# Nanobody design against a bacterial haloalkane dehalogenase

Target, haloalkane dehalogenase: MDVLRTPYERFTDLPGFPFDPHYVEVGGLRMHYLDEGPAGGDVVLLLHGEPSWSYLYRTMIPVLVDAGLRAVAIDLVGFGRSDKPADRADYTYQAHVDWTWGAVAALGLADITLVCQD

Starting nanobody: EVQLVESGGGLVQAGGFLRLSCELRGSTFSNSLTAWFRQAPGKEREFVAGMYKLTFYREFVKGRFTISRDNAKSTVYLQMSSLKPEDTAIYFCARFDAGSLNLGDDDDGYWGRGTQVTVSS

Structure prediction before any mutation:
Amino acid sequence: MDVLRTPYERFTDLPGFPFDPHYVEVGGLRMHYLDEGPAGGDVVLLLHGEPSWSYLYRTMIPVLVDAGLRAVAIDLVGFGRSDKPADRADYTYQAHVDWTWGAVAALGLADITLVCQD
Amino acid sequence: EVQLVESGGGLVQAGGFLRLSCELRGSTFSNSLTAWFRQAPGKEREFVAGMYKLTFYREFVKGRFTISRDNAKSTVYLQMSSLKPEDTAIYFCARFDAGSLNLGDDDDGYWGRGTQVTVSS
């Protein structure tokens, strides 16, 4: 599988996006996520839709953190700071399910409130 | 009925390697997530690596550990290399049903008793 990785400097100086990057490896791919707020806070999982990425949630995250919640936002494979398989045939619905579930599983999150963009 | 038995821990110098084994008794790896967690003294238990359809690794692993399995032996392995003193912990094997979102909770899944890994400087 040929995989592209956007150089980090393409993400510097983004307005309103001061969040530290975090990564998890799923199926040999690096997936980016944000993890803001108190470590013991109730978890809100933020999933973006196409064609966006975790930047979509930049104004919601501080609101959640100010409320004492832990905000976790994942970049789907192919978006944002996550690795990008070069072949469009690799991007099936089932592949996205397996990648994203793997990321959530690896983070060990419990009692998740899910927020999705549709 | 489901039992997980870890082995392969021990004392090793920094830069060394170990292979941990987790034997699964009373079930199969089909439709389940098998994972390695670790817990250092005074710290919370943390996810290290897992395997279901895909392999998953926390960032601190940085390519140093590899999870694999041998279905004929009902055994999952954690091959550890380039070990650092901060890897010192009790390593636990755990099994969770497919679709579980409460990983790391003692009330979810099946857990082994753990195997001690000590990395000296």

Residues are numbered sequentially along each chain, without an antibody numbering scheme. All structures and binding effects here are computed, and none has been tested experimentally.

The site combines a target strand (Y23 to V26), a helical surface (Q94 to A106) and neighbouring loops. The nanobody's CDR2 runs along the strand and reaches onto the helix, where CDR1, CDR3 and framework residue F47 also make contact. Mutations always refer to the nanobody, and the starting design is the first lead.

## Round 1: F56H/L103M

F56H/L103M seems to diminish predicted affinity sharply. In the current lead, CDR2 residue F56 lies against target V26, W101, G102 and A106, while CDR3 residue L103 rests on target A105. The variant has no reliable pose. Polar histidine may suit this nonpolar patch poorly, but the more flexible methionine could also contribute.

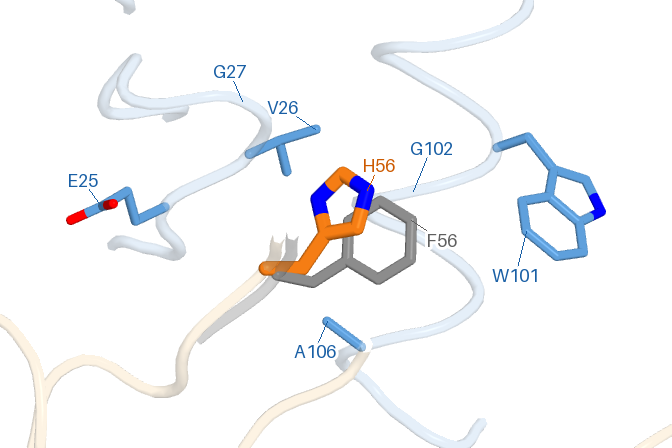
F56H, laid onto the earlier pose, near target V26, W101, G102 and A106, with the old side chain gray, the new one orange and target residues blue. Only one of the repeated predictions is pictured each time, with dashes for its possible hydrogen bonds; the text counts only contacts that most of the models share.

## Round 2: R58E/G99R

The R58E/G99R variant's predicted engagement with the target fades badly. R58 in CDR2 only grazes target Y33 and A106, and G99 in CDR3 only grazes target W101. Such light contacts do not explain why the variant cannot be placed with confidence. The charge reversal or the loss of glycine's backbone freedom might be responsible.

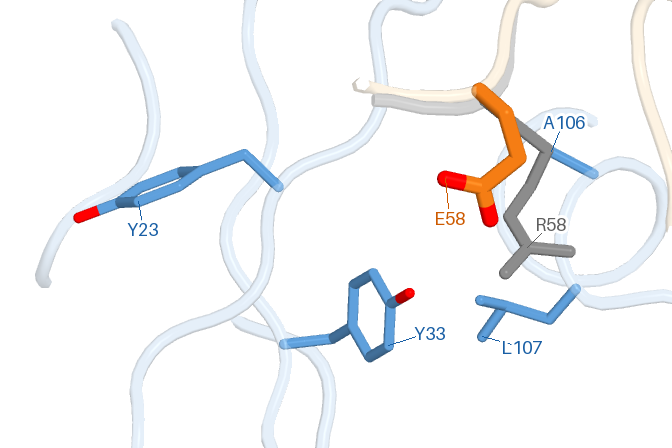
R58E near target Y23, Y33, A106 and L107.

## Round 3: N102G

For N102G, modelled binding is far weaker than that of the current lead. N102 in CDR3 hydrogen bonds to the backbone of target D111, and the variant has no dependable pose. Glycine removes the bonding side chain and loosens the backbone, either of which could matter in this version of the loop.

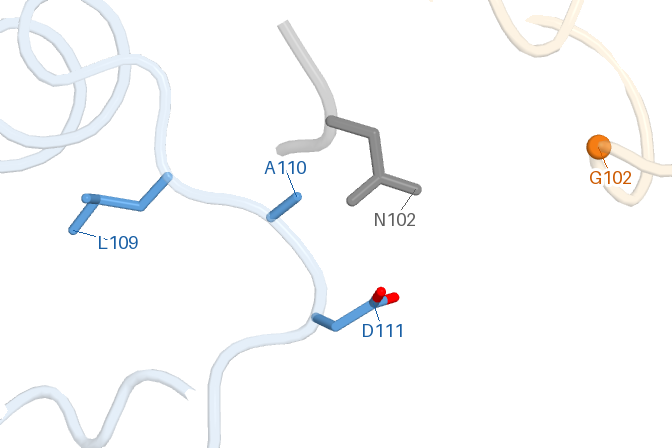
N102G, laid onto the earlier pose, near target L109, A110 and D111.

## Round 4: F56K/L101F

Under F56K/L101F, interaction with the target is expected to be strongly disfavoured. Lysine brings a charge to the nonpolar patch that F56 covers. Phenylalanine adds bulk in CDR3, where L101 brushes target W101, V104, L109 and A110. Either could explain why no clear pose emerges.

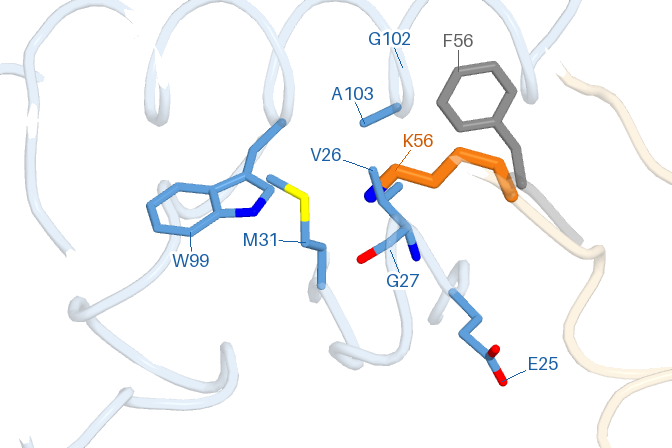
F56K, laid onto the earlier pose, near target V26, G27, W99 and G102.

## Round 5: T55Y/G99D/S100I

T55Y/G99D/S100I appears to cut predicted affinity steeply. T55 in CDR2 forms a backbone hydrogen bond with target G27, while CDR3 residues G99 and S100 sit at the edge of target W101. All the replacements are larger and could disturb the loops' shapes. The variant's placement is uncertain, and no single cause stands out.

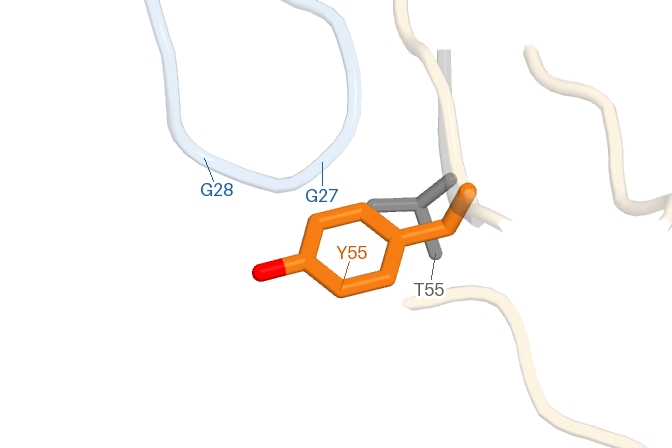
T55Y beside target G27 and G28.

## Round 6: Y57W

With Y57W, computed engagement likely falls a long way. Y57 in CDR2 packs against target E25 and pairs with it through a backbone hydrogen bond. Tryptophan has the same backbone groups, yet gives no convincing pose. Its larger ring may fit poorly beside the strand and pull that pairing out of line.

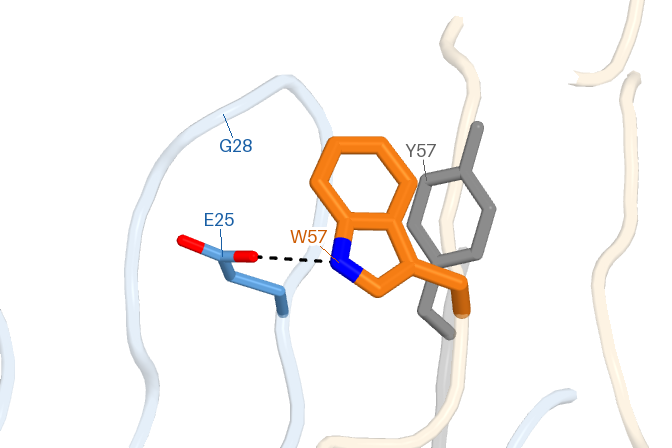
Y57W beside target E25 and G28.

## Round 7: F56W/G99I/N102S

The predicted binding of F56W/G99I/N102S is much weaker than the current lead's. Tryptophan may crowd the helix at target G102, isoleucine restricts the CDR3 backbone, and serine may be too short for the bond N102 makes to target D111. The model finds no trustworthy pose, and these effects cannot be separated.

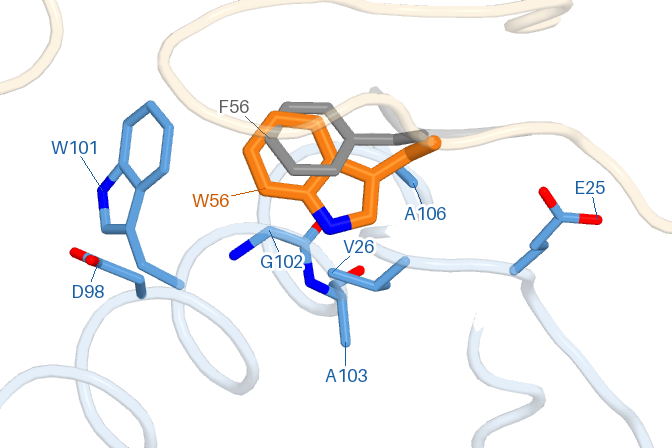
F56W, laid onto the earlier pose, near target V26, W101, G102 and A106.

## Round 8: L33M/Y52L/Y57F

Under L33M/Y52L/Y57F, the modelled interaction is heavily disfavoured. L33 in CDR1 and Y52 in CDR2 both lean on target W101, and Y57 lies along target E25. The mutations reshape the packing around the tryptophan and remove the Y57 hydroxyl. Though fairly conservative, together they leave the pose unresolved.

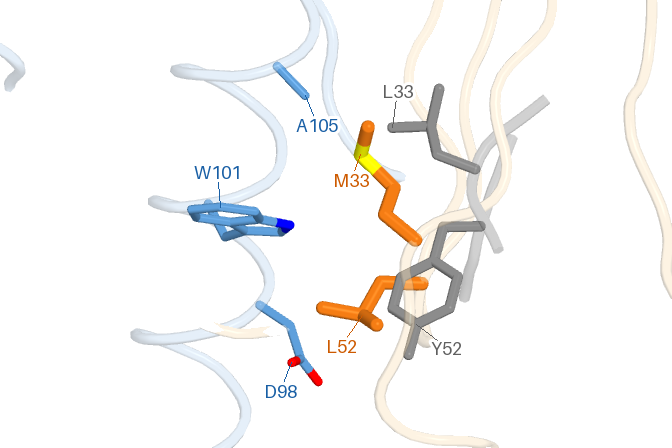
L33M and Y52L near target D98, W101 and A105.

## Round 9: F56T/N102L

F56T/N102L seems to leave predicted affinity about intact. Of the F56 contacts, T56 keeps only target A106. L102 loses the hydrogen bond to target D111 and just skims target W101, D111 and I112. Meanwhile, nanobody L54 gains packing on target V26, which may compensate. Neither the ring nor that hydrogen bond is indispensable in this pairing, and the current lead stays.

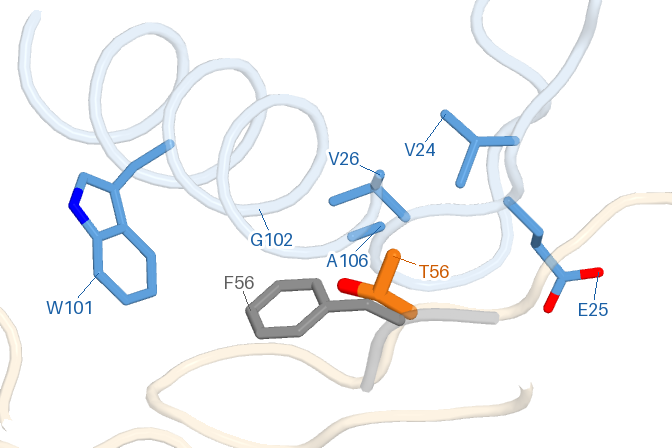
F56T near target V26, W101, G102 and A106.

## Round 10: S100F/L103F

The S100F/L103F variant's predicted engagement fades plainly. S100 has only a glancing contact with target W101, and L103 sits on target A105. No well-defined pose remains, perhaps because CDR3 cannot fit one or both rigid rings against the helix.

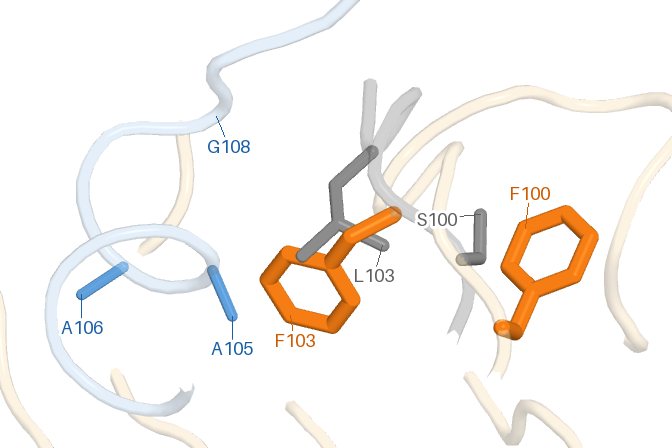
L103F and S100F near target A105, A106 and G108.

## Round 11: L54T/G99T

For L54T/G99T, computed binding is far weaker than that of the current lead. L54 in CDR2 bridges target G27, D98 and W99, a span that the shorter, more polar threonine may not fill. The variant cannot be positioned reliably. However, every variant replacing nanobody G99 so far has fared badly, so L54T may not be the cause.

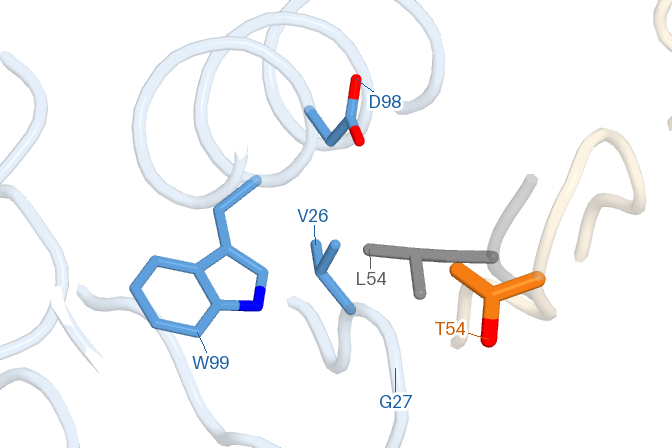
L54T near target V26, G27, D98 and W99.

## Round 12: K53R

Under K53R, interaction with the target is predicted to be favoured. K53 in CDR2 forms a salt bridge with target D98. Arginine keeps the bridge and also packs against that residue, probably because its longer side chain and flat guanidinium group offer more surface. K53R is carried forward as the current lead.

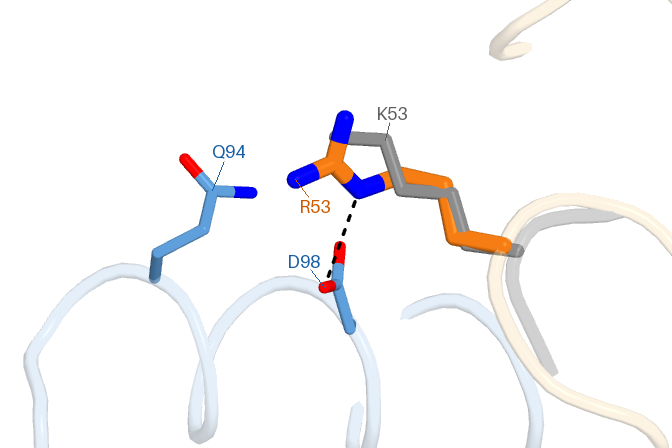
K53R near target Q94 and D98.

## Round 13: Y52I/G99R

Y52I/G99R seems to reduce predicted affinity greatly. Isoleucine removes the aromatic ring that Y52 sets against target W101, and arginine puts a long, charged side chain at the rim of the same residue. No credible pose results. Both positions have changed only alongside others, so their roles remain entangled.

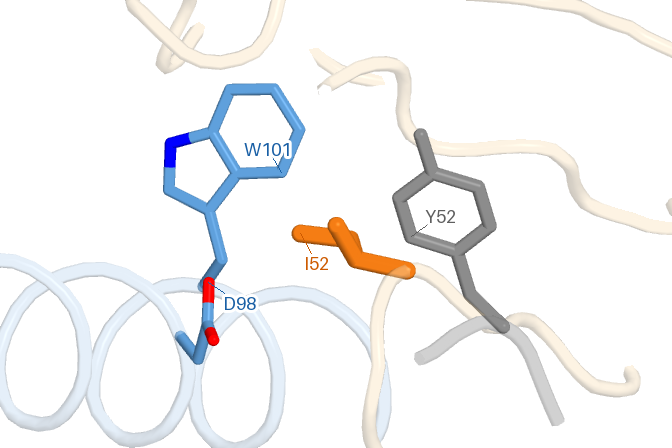
Y52I near target D98 and W101.

## Round 14: L33V/G104R

The L33V/G104R variant's modelled engagement likely intensifies. V33 still packs on target W101, while R104 in CDR3 trades the glycine's faint touch on target G108 for no stable contact. Elsewhere, nanobody L54 gains packing on target V26 and nanobody L101 on target W101. The benefit may therefore come from neighbours settling closer, though neither mutation can be credited alone. Both join the current lead.

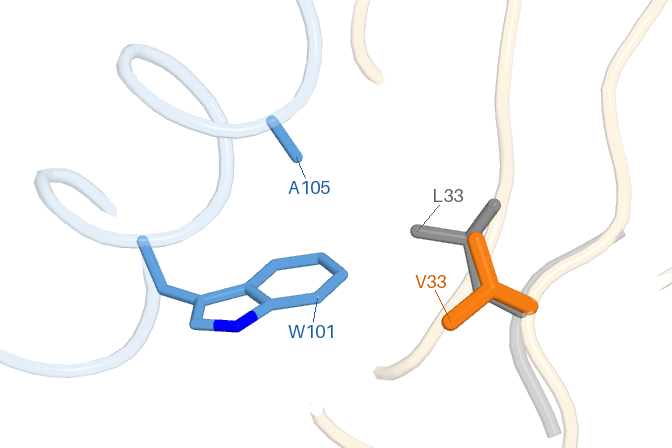
L33V near target W101 and A105.

## Round 15: L54Y/Y57L/S100N

Predicted binding for L54Y/Y57L/S100N falls far below the current lead's. L54 now nestles among target V26, G27, D98 and W99, where tyrosine may be too large. Leucine removes the Y57 ring from target E25, and asparagine alters a marginal contact with target W101. The pose becomes uncertain, and any of these changes could contribute.

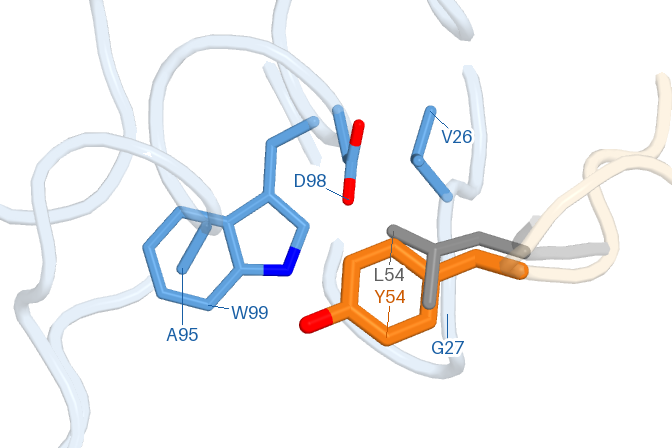
L54Y near target V26, G27, D98 and W99.

## Round 16: R53Y

Under R53Y, interaction is expected to be strongly disfavoured. R53 both packs on target D98 and pairs with its charge. Neutral tyrosine cannot form that salt bridge, and the variant has no secure pose. Together with the lysine and arginine results, this suggests that positive charge matters here.

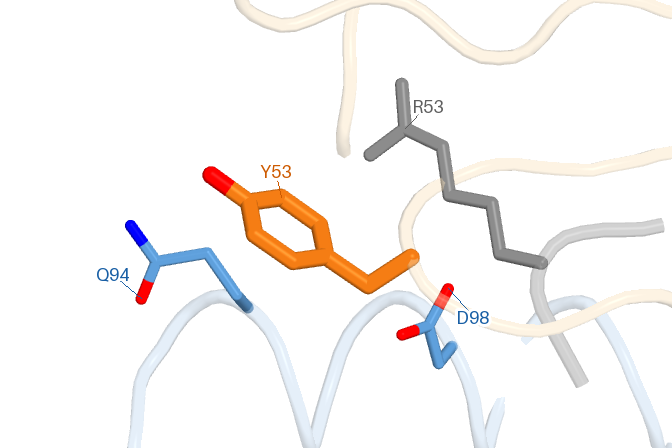
R53Y near target Q94 and D98.

## Round 17: N102G/D107G/D108S

N102G/D107G/D108S seems to enhance predicted affinity. In the current lead, N102 packs on target A110 and no longer bonds to target D111. G102 only brushes target A105, G108 and L109. CDR3 positions 107 and 108 have no lasting target contact before or after, but nanobody R104 gains packing on target G108.

Removing the aspartates may ease repulsion from this acidic target or let the loop resettle. N102G alone was very costly in round 3, so its effect probably depends on the surrounding sequence. All three mutations are carried forward.

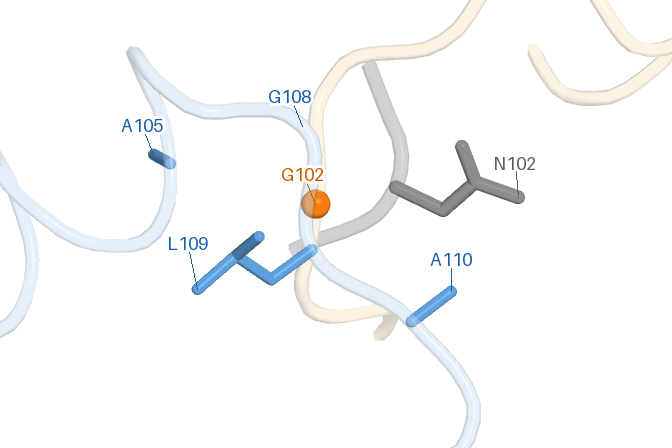
N102G near target A105, G108, L109 and A110.

## Final design

The best design overall carries L33V/K53R/N102G/D107G/D108S/G104R. It is predicted to bind far better than the start, with moderate confidence in the modelled interface.

Final nanobody: EVQLVESGGGLVQAGGFLRLSCELRGSTFSNSVTAWFRQAPGKEREFVAGMYRLTFYREFVKGRFTISRDNAKSTVYLQMSSLKPEDTAIYFCARFDAGSLGLRDDGSGYWGRGTQVTVSS

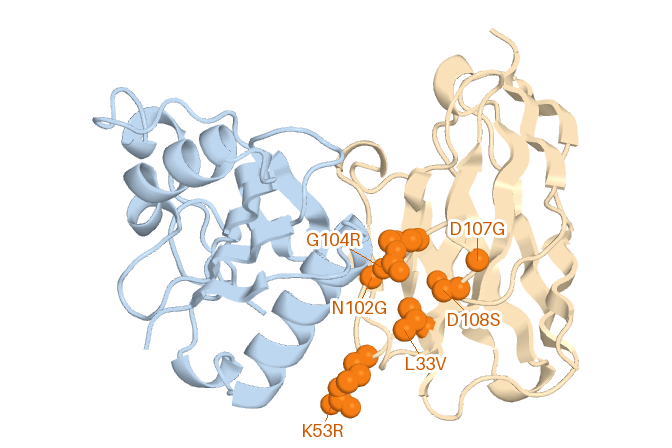
The final complex, with the target pale blue, the nanobody pale orange and side chains that differ from the start as orange spheres.

## What this target wants from a binder

The predictions favour a CDR2 that ties the target's strand to its helix. Nanobody T55 and Y57 make backbone hydrogen bonds to target G27 and E25, while nanobody E59 packs on target Y23. Position 53 prefers a positive charge facing target D98, with arginine ahead of lysine.

Nonpolar packing supplies much of the rest. Nanobody V33 and Y52 meet target W101, L54 sits between target V26 and W99, and F47 rests on target A106. Nanobody F56 spans target V26 and the helix, although threonine is tolerated there alongside N102L.

In CDR3, the models favour leucines at 101 and 103 against target V104 and A105, with L103 also bonding to the A105 backbone. Nanobody R104 lies on target G108 and A110. Position 102 depends on context, and the loop does better in the combination that drops its aspartates at 107 and 108.

The clearest things to avoid, by prediction, are tyrosine at 53 and tryptophan at 57. Replacing nanobody G99, Y52 or L54, or putting histidine, lysine or tryptophan at 56, also looks risky, though that evidence comes only from combined mutations.